The target is a subtilisin inhibitor domain-containing protein from Actinomycetes.

Target sequence: MIAMAAPAHADTSITLSLRDEAGQGPSVTLECSPPGGTHPHAESACRTLTAVHGDFGKLPTKQRLCPMIYAPVTATALGHWHARPVVFHQTYPNRCVASAQTANVFDF

Starting nanobody (VHH), numbered sequentially along the chain: QVQLVESGGGLVQAGGSLRLSCAASGFTFSLNQMAWYRQAPGKEREWVAAITSNGSTTKYADSVKGRFTISRDNAKNTVYLQMNSLKPEDTAVYYCYVPFERPYWGQGTQVTVSA

All structures and binding outcomes here are computed predictions, and none comes from an assay.

The first design makes the change Pro99Val in the binder's CDR3, and the modelled interface improves. Proline rests against target Met68 and Pro93; valine keeps both and also reaches Tyr70. Elsewhere, binder Thr57 gains a hydrogen bond to the backbone of target Gln63. A branched hydrophobic residue, free of proline's backbone constraint, probably fits this nonpolar patch better. This design becomes the parent sequence, the running best on which further changes are made.

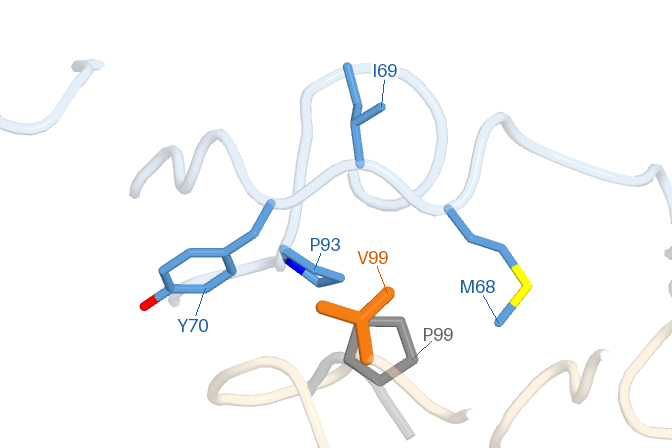
Pro99Val beside target Met68, Ile69, Tyr70 and Pro93, with the old side chain gray, the new one orange and target residues blue. Throughout, dashed lines are the polar contacts of just the one model drawn; some don't hold up in repeat predictions, and the text doesn't count them.

With Arg102Gly, also in CDR3, the nanobody is more likely to bind, by the model. Arginine lies against target Tyr70, while glycine hardly reaches it, so the contacts do not explain the gain. Added flexibility or the removal of a bulky charged group may help the loop settle. Gly102 joins the parent sequence.

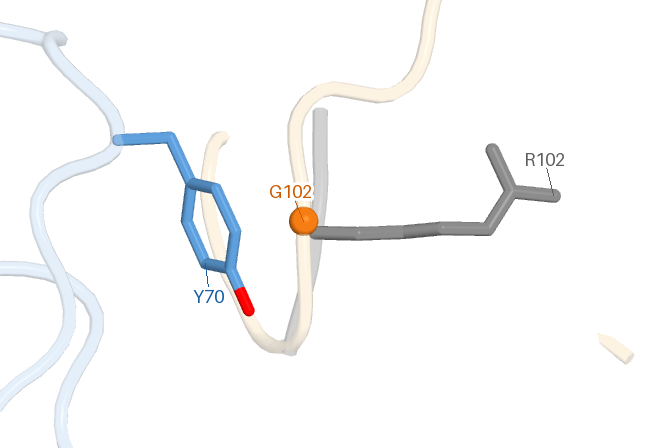
Arg102Gly shown with target Tyr70.

The next design combines Thr58Ile and Lys59Val in CDR2 with Val99Leu and Phe100Ile in CDR3. The modelled interface deteriorates sharply. Binder Val59 now meets target Leu65 and binder Leu99 adds target Ile69, but binder Ala35 loses target Met68. Positions 58 and 100 remain marginal. The longer leucine may shift the fit around Met68, though no change is isolated. The parent sequence stands.

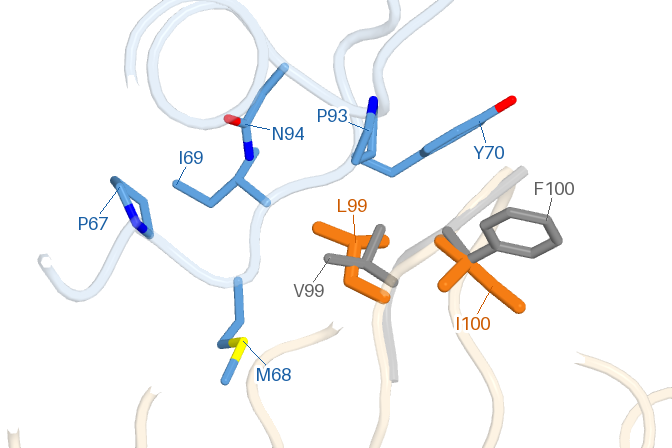
Val99Leu and Phe100Ile near target Met68, Ile69, Tyr70 and Pro93.

Leu31Phe in CDR1, Thr52Ile and Asn54Thr in CDR2, and Tyr97Asp in CDR3 together make predicted binding far less likely, and are dropped. The variant has no reliable placement on the target. In the parent sequence, binder Leu31 makes a backbone hydrogen bond to target Gln101, binder Thr52 and Asn54 bond to target Gln63, and binder Tyr97 holds target Met68 by packing and a hydrogen bond. Losing the threonine hydroxyl or putting a charge beside that methionine could each be costly.

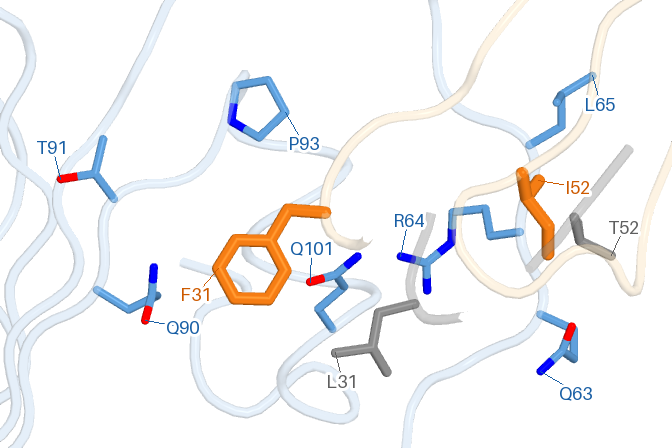
Thr52Ile and Leu31Phe with target residues including Gln63, Arg64, Leu65 and Gln101.

Another design pairs Thr52Asp, Ser53Thr and Lys59Tyr in CDR2 with Tyr97Phe in CDR3. By the model it is much less likely to bind, and it is set aside. Its binding geometry is uncertain, leaving only the old contacts to reason from. Phenylalanine lacks the hydroxyl that binder Tyr97 offers to the backbone of target Met68, and aspartate brings a charge where binder Thr52 nestles against target Gln63, Arg64 and Leu65. Either might contribute.

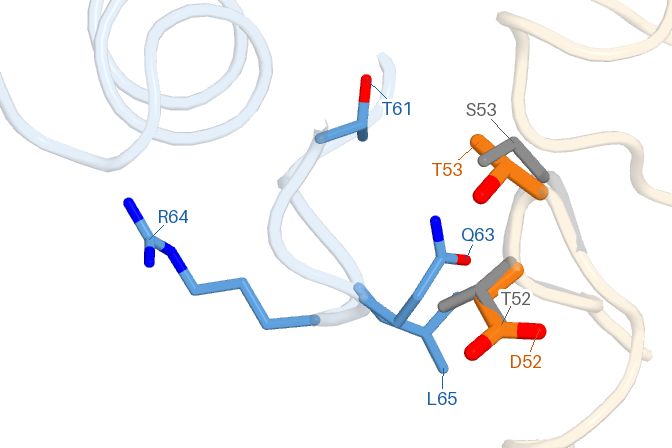
Thr52Asp and Ser53Thr overlaid on the parent pose, near target Thr61, Gln63, Arg64 and Leu65.

Thr28Ile and Leu31Met in CDR1 come with Glu101Thr and Pro103Lys in CDR3, and the modelled interface improves. Binder Met31 keeps the backbone hydrogen bond to target Gln101 and adds packing against it, plausibly through its flexible side chain. Binder positions 101 and 103 retain their backbone hydrogen bond and packing, respectively, with target Tyr70, while position 28 has no lasting contact in either form. The credit cannot be divided, and all four changes enter the parent sequence.

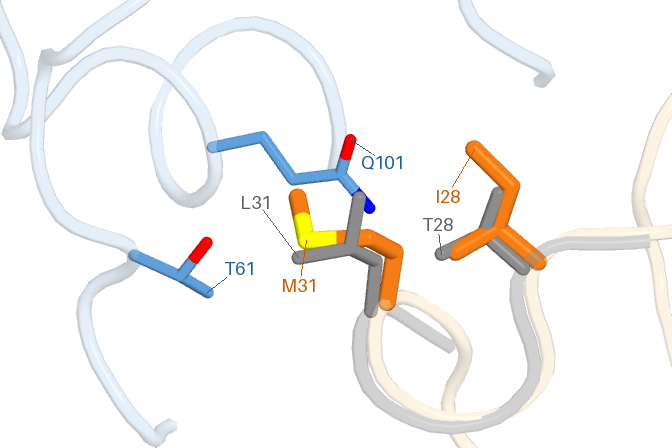
Leu31Met and Thr28Ile shown with target Thr61 and Gln101.

Thr57Ile in CDR2 leaves the predicted likelihood of binding about the same. Isoleucine still contacts target Leu65, but exchanges threonine's hydrogen bond to the target Gln63 backbone for packing against that residue. Binder Ala50 also loses touch with Leu65. The gains and losses appear to cancel, and the parent sequence keeps Thr57.

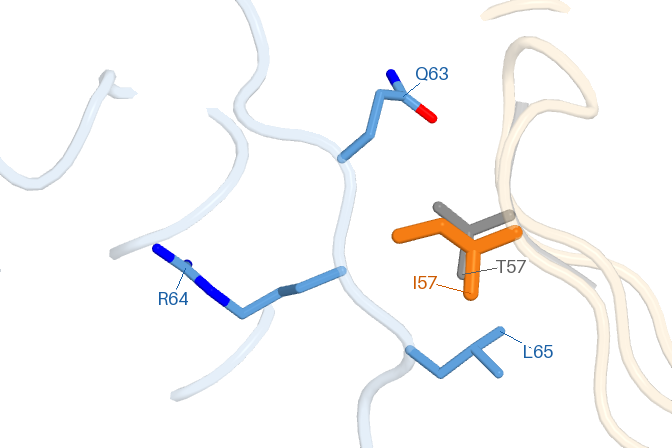
Thr57Ile alongside target Gln63, Arg64 and Leu65.

A design confined to CDR3 carries Tyr97Ile, Val98Glu, Phe100Tyr and Gly102Ala. The modelled interface deteriorates greatly. Binder Tyr100 gains packing with target Pro93, and binder Ile97 still touches target Met68 but makes no hydrogen bond to it. Glu98 and Ala102 only graze that methionine, and binder Ala35 loses it. Binder Thr101 and Lys103 both give up their contacts with target Tyr70, suggesting that the loop as a whole sits differently. None of these changes is kept.

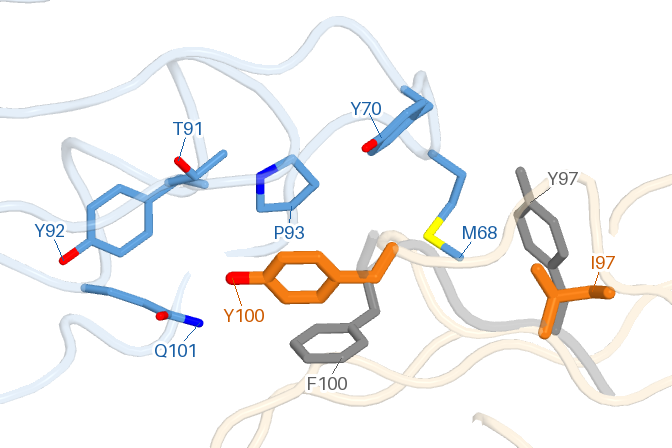
Phe100Tyr and Tyr97Ile with target residues including Met68, Tyr70 and Pro93.

With Met31Gln in CDR1, the modelled interface is about as good as before. The backbone hydrogen bond to target Gln101 survives, as it needs no particular side chain, while methionine's packing disappears. That packing therefore seems to be worth little by itself. Met31 stays in the parent sequence.

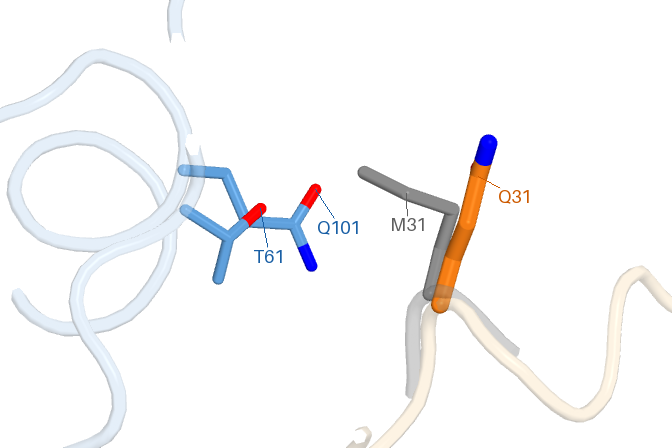
Met31Gln near target Thr61 and Gln101.

The single CDR3 change Phe100Asp makes the nanobody far less likely to bind, by the model. Phenylalanine only brushes target Tyr70 and Pro93, yet the variant cannot be placed with confidence, so direct contacts do not account for the loss. The ring may support the loop's shape, or a negative charge may be poorly tolerated beside this nonpolar patch. Phe100 is retained.

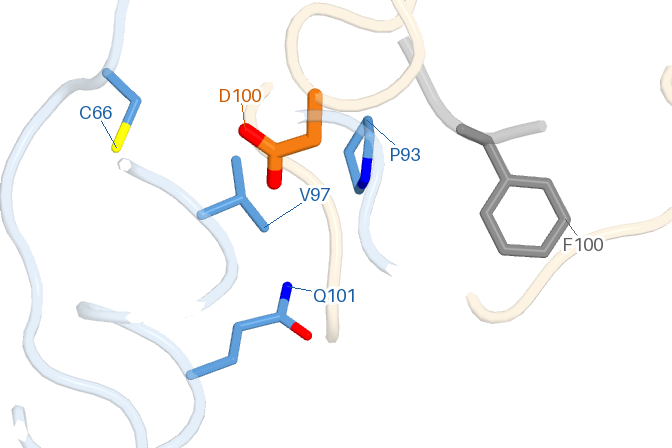
Phe100Asp superimposed on the parent pose, with target Cys66, Pro93, Val97 and Gln101.

Met31Leu, Val99Pro and Gly102Arg restore three starting residues, accompanied by Thr57Ile. The modelled interface deteriorates severely, and the parent sequence is unchanged. In the parent, binder Val99 now spans target Met68, Ile69, Tyr70 and Pro93, whereas proline here reaches only Met68. Binder Arg102 regains target Tyr70, but binder Thr101 and Lys103 lose it. The hydrogen bonds from binder positions 57 and 97 also go, along with the packing at 31. Undoing two earlier gains in CDR3 is a likely cause.

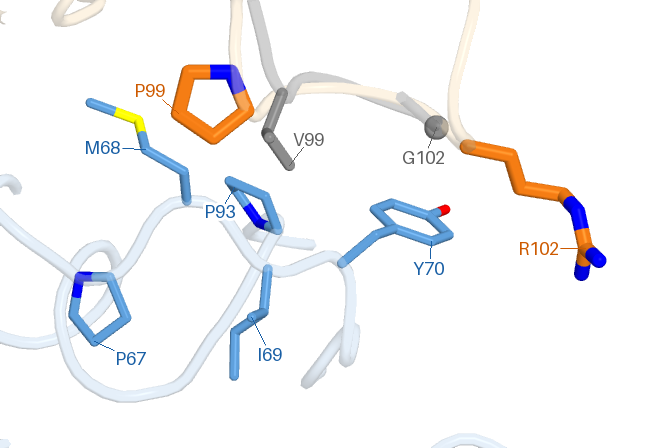
Val99Pro and Gly102Arg beside target Pro67, Met68, Ile69, Tyr70 and Pro93.

Met31Tyr, Met34Leu and Ala35Met in CDR1, with Lys59Phe in CDR2, give a design predicted to be much less likely to bind. No dependable complex emerges, and the changes are discarded. In the parent sequence, the binder's small Ala35 lies against target Met68, so a methionine there may crowd it. Binder Met34 and Lys59 only skim target Met68 and Leu65, respectively, but their replacements and the ring at 31 may also contribute.

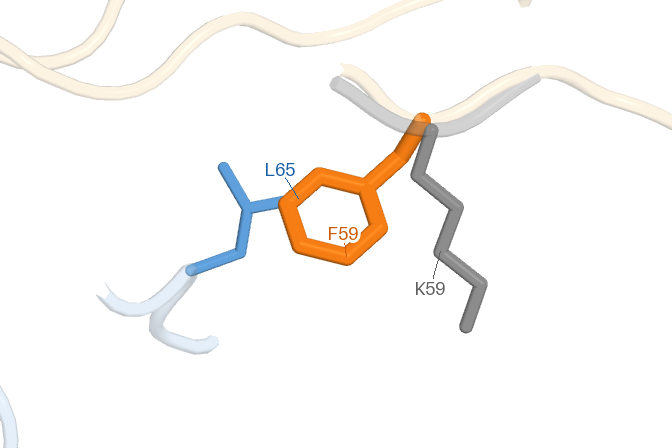
Lys59Phe overlaid on the parent pose, next to target Leu65.

The next design has Ile51Tyr and Lys59His in CDR2, and Val99Pro and Gly102Lys in CDR3. Binding becomes far less likely, by the model, and the parent sequence stands. The variant's contacts cannot be trusted because its orientation is unresolved. Of the replaced residues, only Val99 makes substantial contact with the target. Proline at 99 and a long positive side chain at 102 recall the starting loop, which may explain part of the decline.

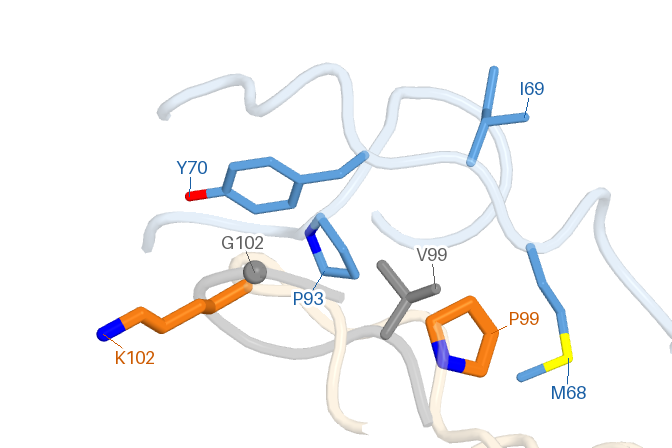
Val99Pro and Gly102Lys mapped onto the parent pose, with target Met68, Ile69, Tyr70 and Pro93.

Met31Ser and Ala35Val in CDR1, Ser56Asn in CDR2 and Val99Trp in CDR3 lower the predicted likelihood of binding steeply, and are not carried forward. The model finds no convincing arrangement of the two proteins. Binder Ala35 and Val99 both touch target Met68 in the parent sequence, so enlarging them together may leave it too little room. Binder Ser56 has only a glancing contact with target Gln63.

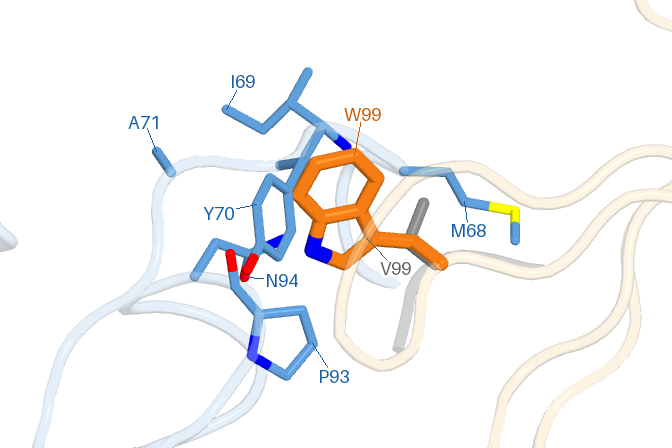
Val99Trp superimposed on the parent pose, among target residues including Met68, Ile69, Tyr70 and Pro93.

With Ser53Tyr alone in CDR2, the modelled interface deteriorates. Serine hydrogen-bonds to target Gln63 through both backbone and side chain. Tyrosine loses both bonds and instead leans on target Thr61, Gln63 and Gln101. Broader contact apparently does not replace the close polar fit of a small residue, and Ser53 is kept.

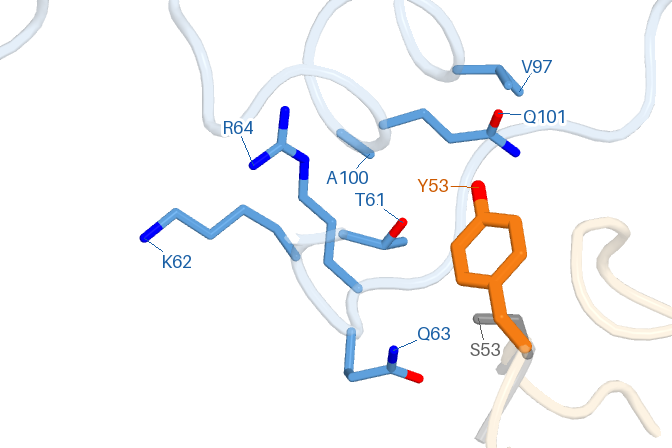
Ser53Tyr with target residues including Thr61, Gln63 and Gln101.

Ile51Arg, also in CDR2, leaves the nanobody less likely to bind, by the model. Both residues scarcely meet target Leu65, so the contacts offer no explanation. This isoleucine usually faces the interior of a nanobody, where a long charged side chain could unsettle the neighbouring loop. The parent sequence keeps Ile51.

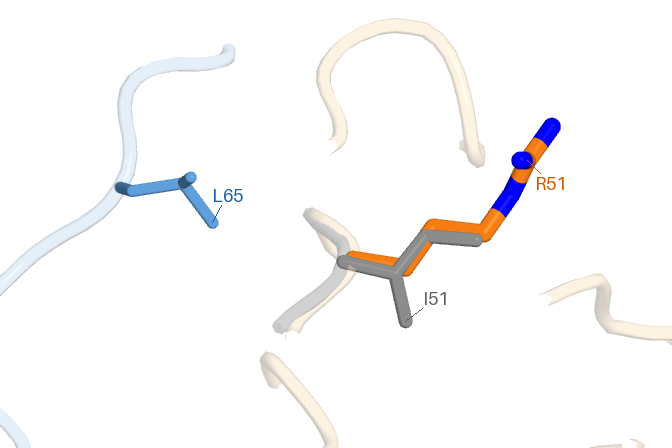
Ile51Arg shown with target Leu65.

Val99Pro is now made on its own in CDR3, and the modelled interface deteriorates sharply. Proline keeps target Met68 and Pro93 but loses Ile69 and Tyr70. This agrees with the first design and shows that the reversal alone suffices for a large predicted loss, probably through reduced packing and a more constrained backbone. Val99 remains.

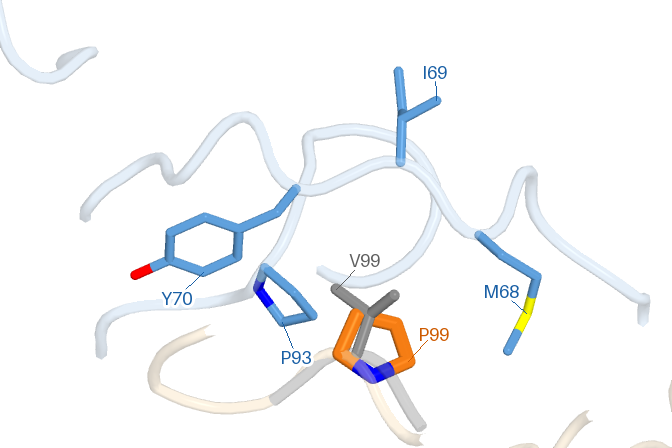
Val99Pro beside target Met68, Ile69, Tyr70 and Pro93.

Lys59Ile in CDR2 is combined with Tyr97Ser, Phe100Pro and Lys103Arg in CDR3. By the model, this design is far less likely to bind, and it is not adopted. It has no well-defined position on the target. Serine is probably too short to reproduce binder Tyr97's hold on target Met68, and proline at 100 may distort the loop that brings binder Lys103 to target Tyr70. The individual effects are not separated.

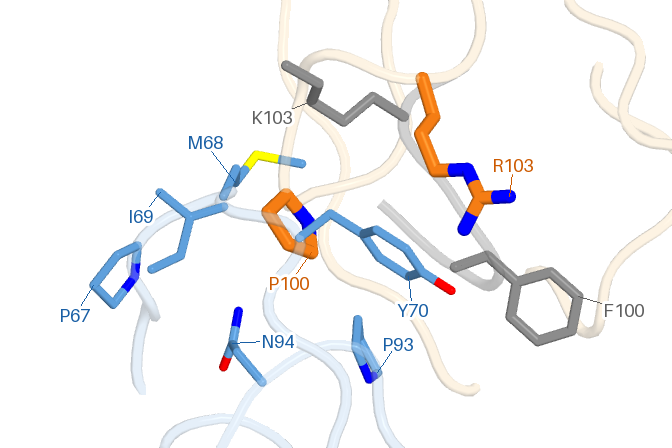
Phe100Pro and Lys103Arg overlaid on the parent pose, near target Met68, Ile69, Tyr70 and Pro93.

The best design overall carries Thr28Ile, Leu31Met, Pro99Val, Glu101Thr, Arg102Gly and Pro103Lys. By the model it is far more likely to bind than the starting nanobody, and its interface is predicted with confidence.

Final sequence: QVQLVESGGGLVQAGGSLRLSCAASGFIFSMNQMAWYRQAPGKEREWVAAITSNGSTTKYADSVKGRFTISRDNAKNTVYLQMNSLKPEDTAVYYCYVVFTGKYWGQGTQVTVSA

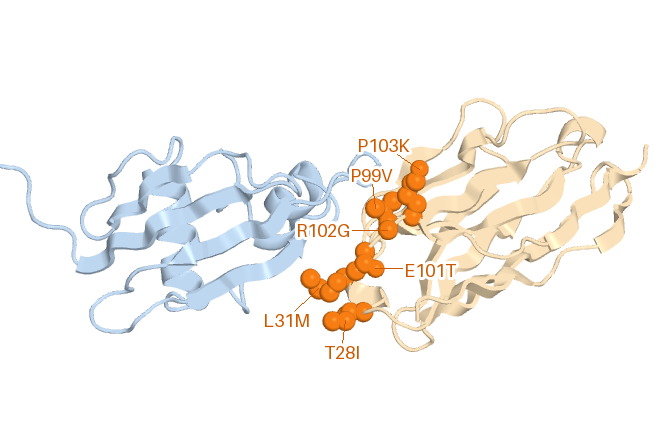
The whole final complex, with the target pale blue, the binder pale orange and side chains that differ from the start as orange spheres.

The predictions favor a binder that follows the target loop from Gln63 to Tyr70. At the polar end, they favor small hydrogen-bonding residues in CDR2: binder Thr52, Ser53 and Asn54 engage target Gln63, while position 57 accepts threonine or isoleucine. Binder Gln33, Ala50, Thr52 and Thr57 surround target Leu65, and Gln33 also bonds to the backbone of target Cys66. Binder position 31 holds target Gln101 through its backbone, with methionine and glutamine faring similarly.

At the hydrophobic end, the clearest preference is for valine over proline at binder position 99, against target Met68, Ile69, Tyr70 and Pro93. Glycine is preferred to arginine at 102, between the binder residues Thr101 and Lys103 that contact target Tyr70. The binder's small Ala35 and aromatic, hydrogen-bonding Tyr97 appear to suit target Met68, although both are changed only in combinations.

The predictions argue against proline at 99, tyrosine at 53, and the charged replacements Ile51Arg and Phe100Asp, even though those two positions hardly touch the target. With less certainty, they also disfavor larger side chains at 35 and 99, and any replacement of Tyr97 that gives up its hydrogen bond.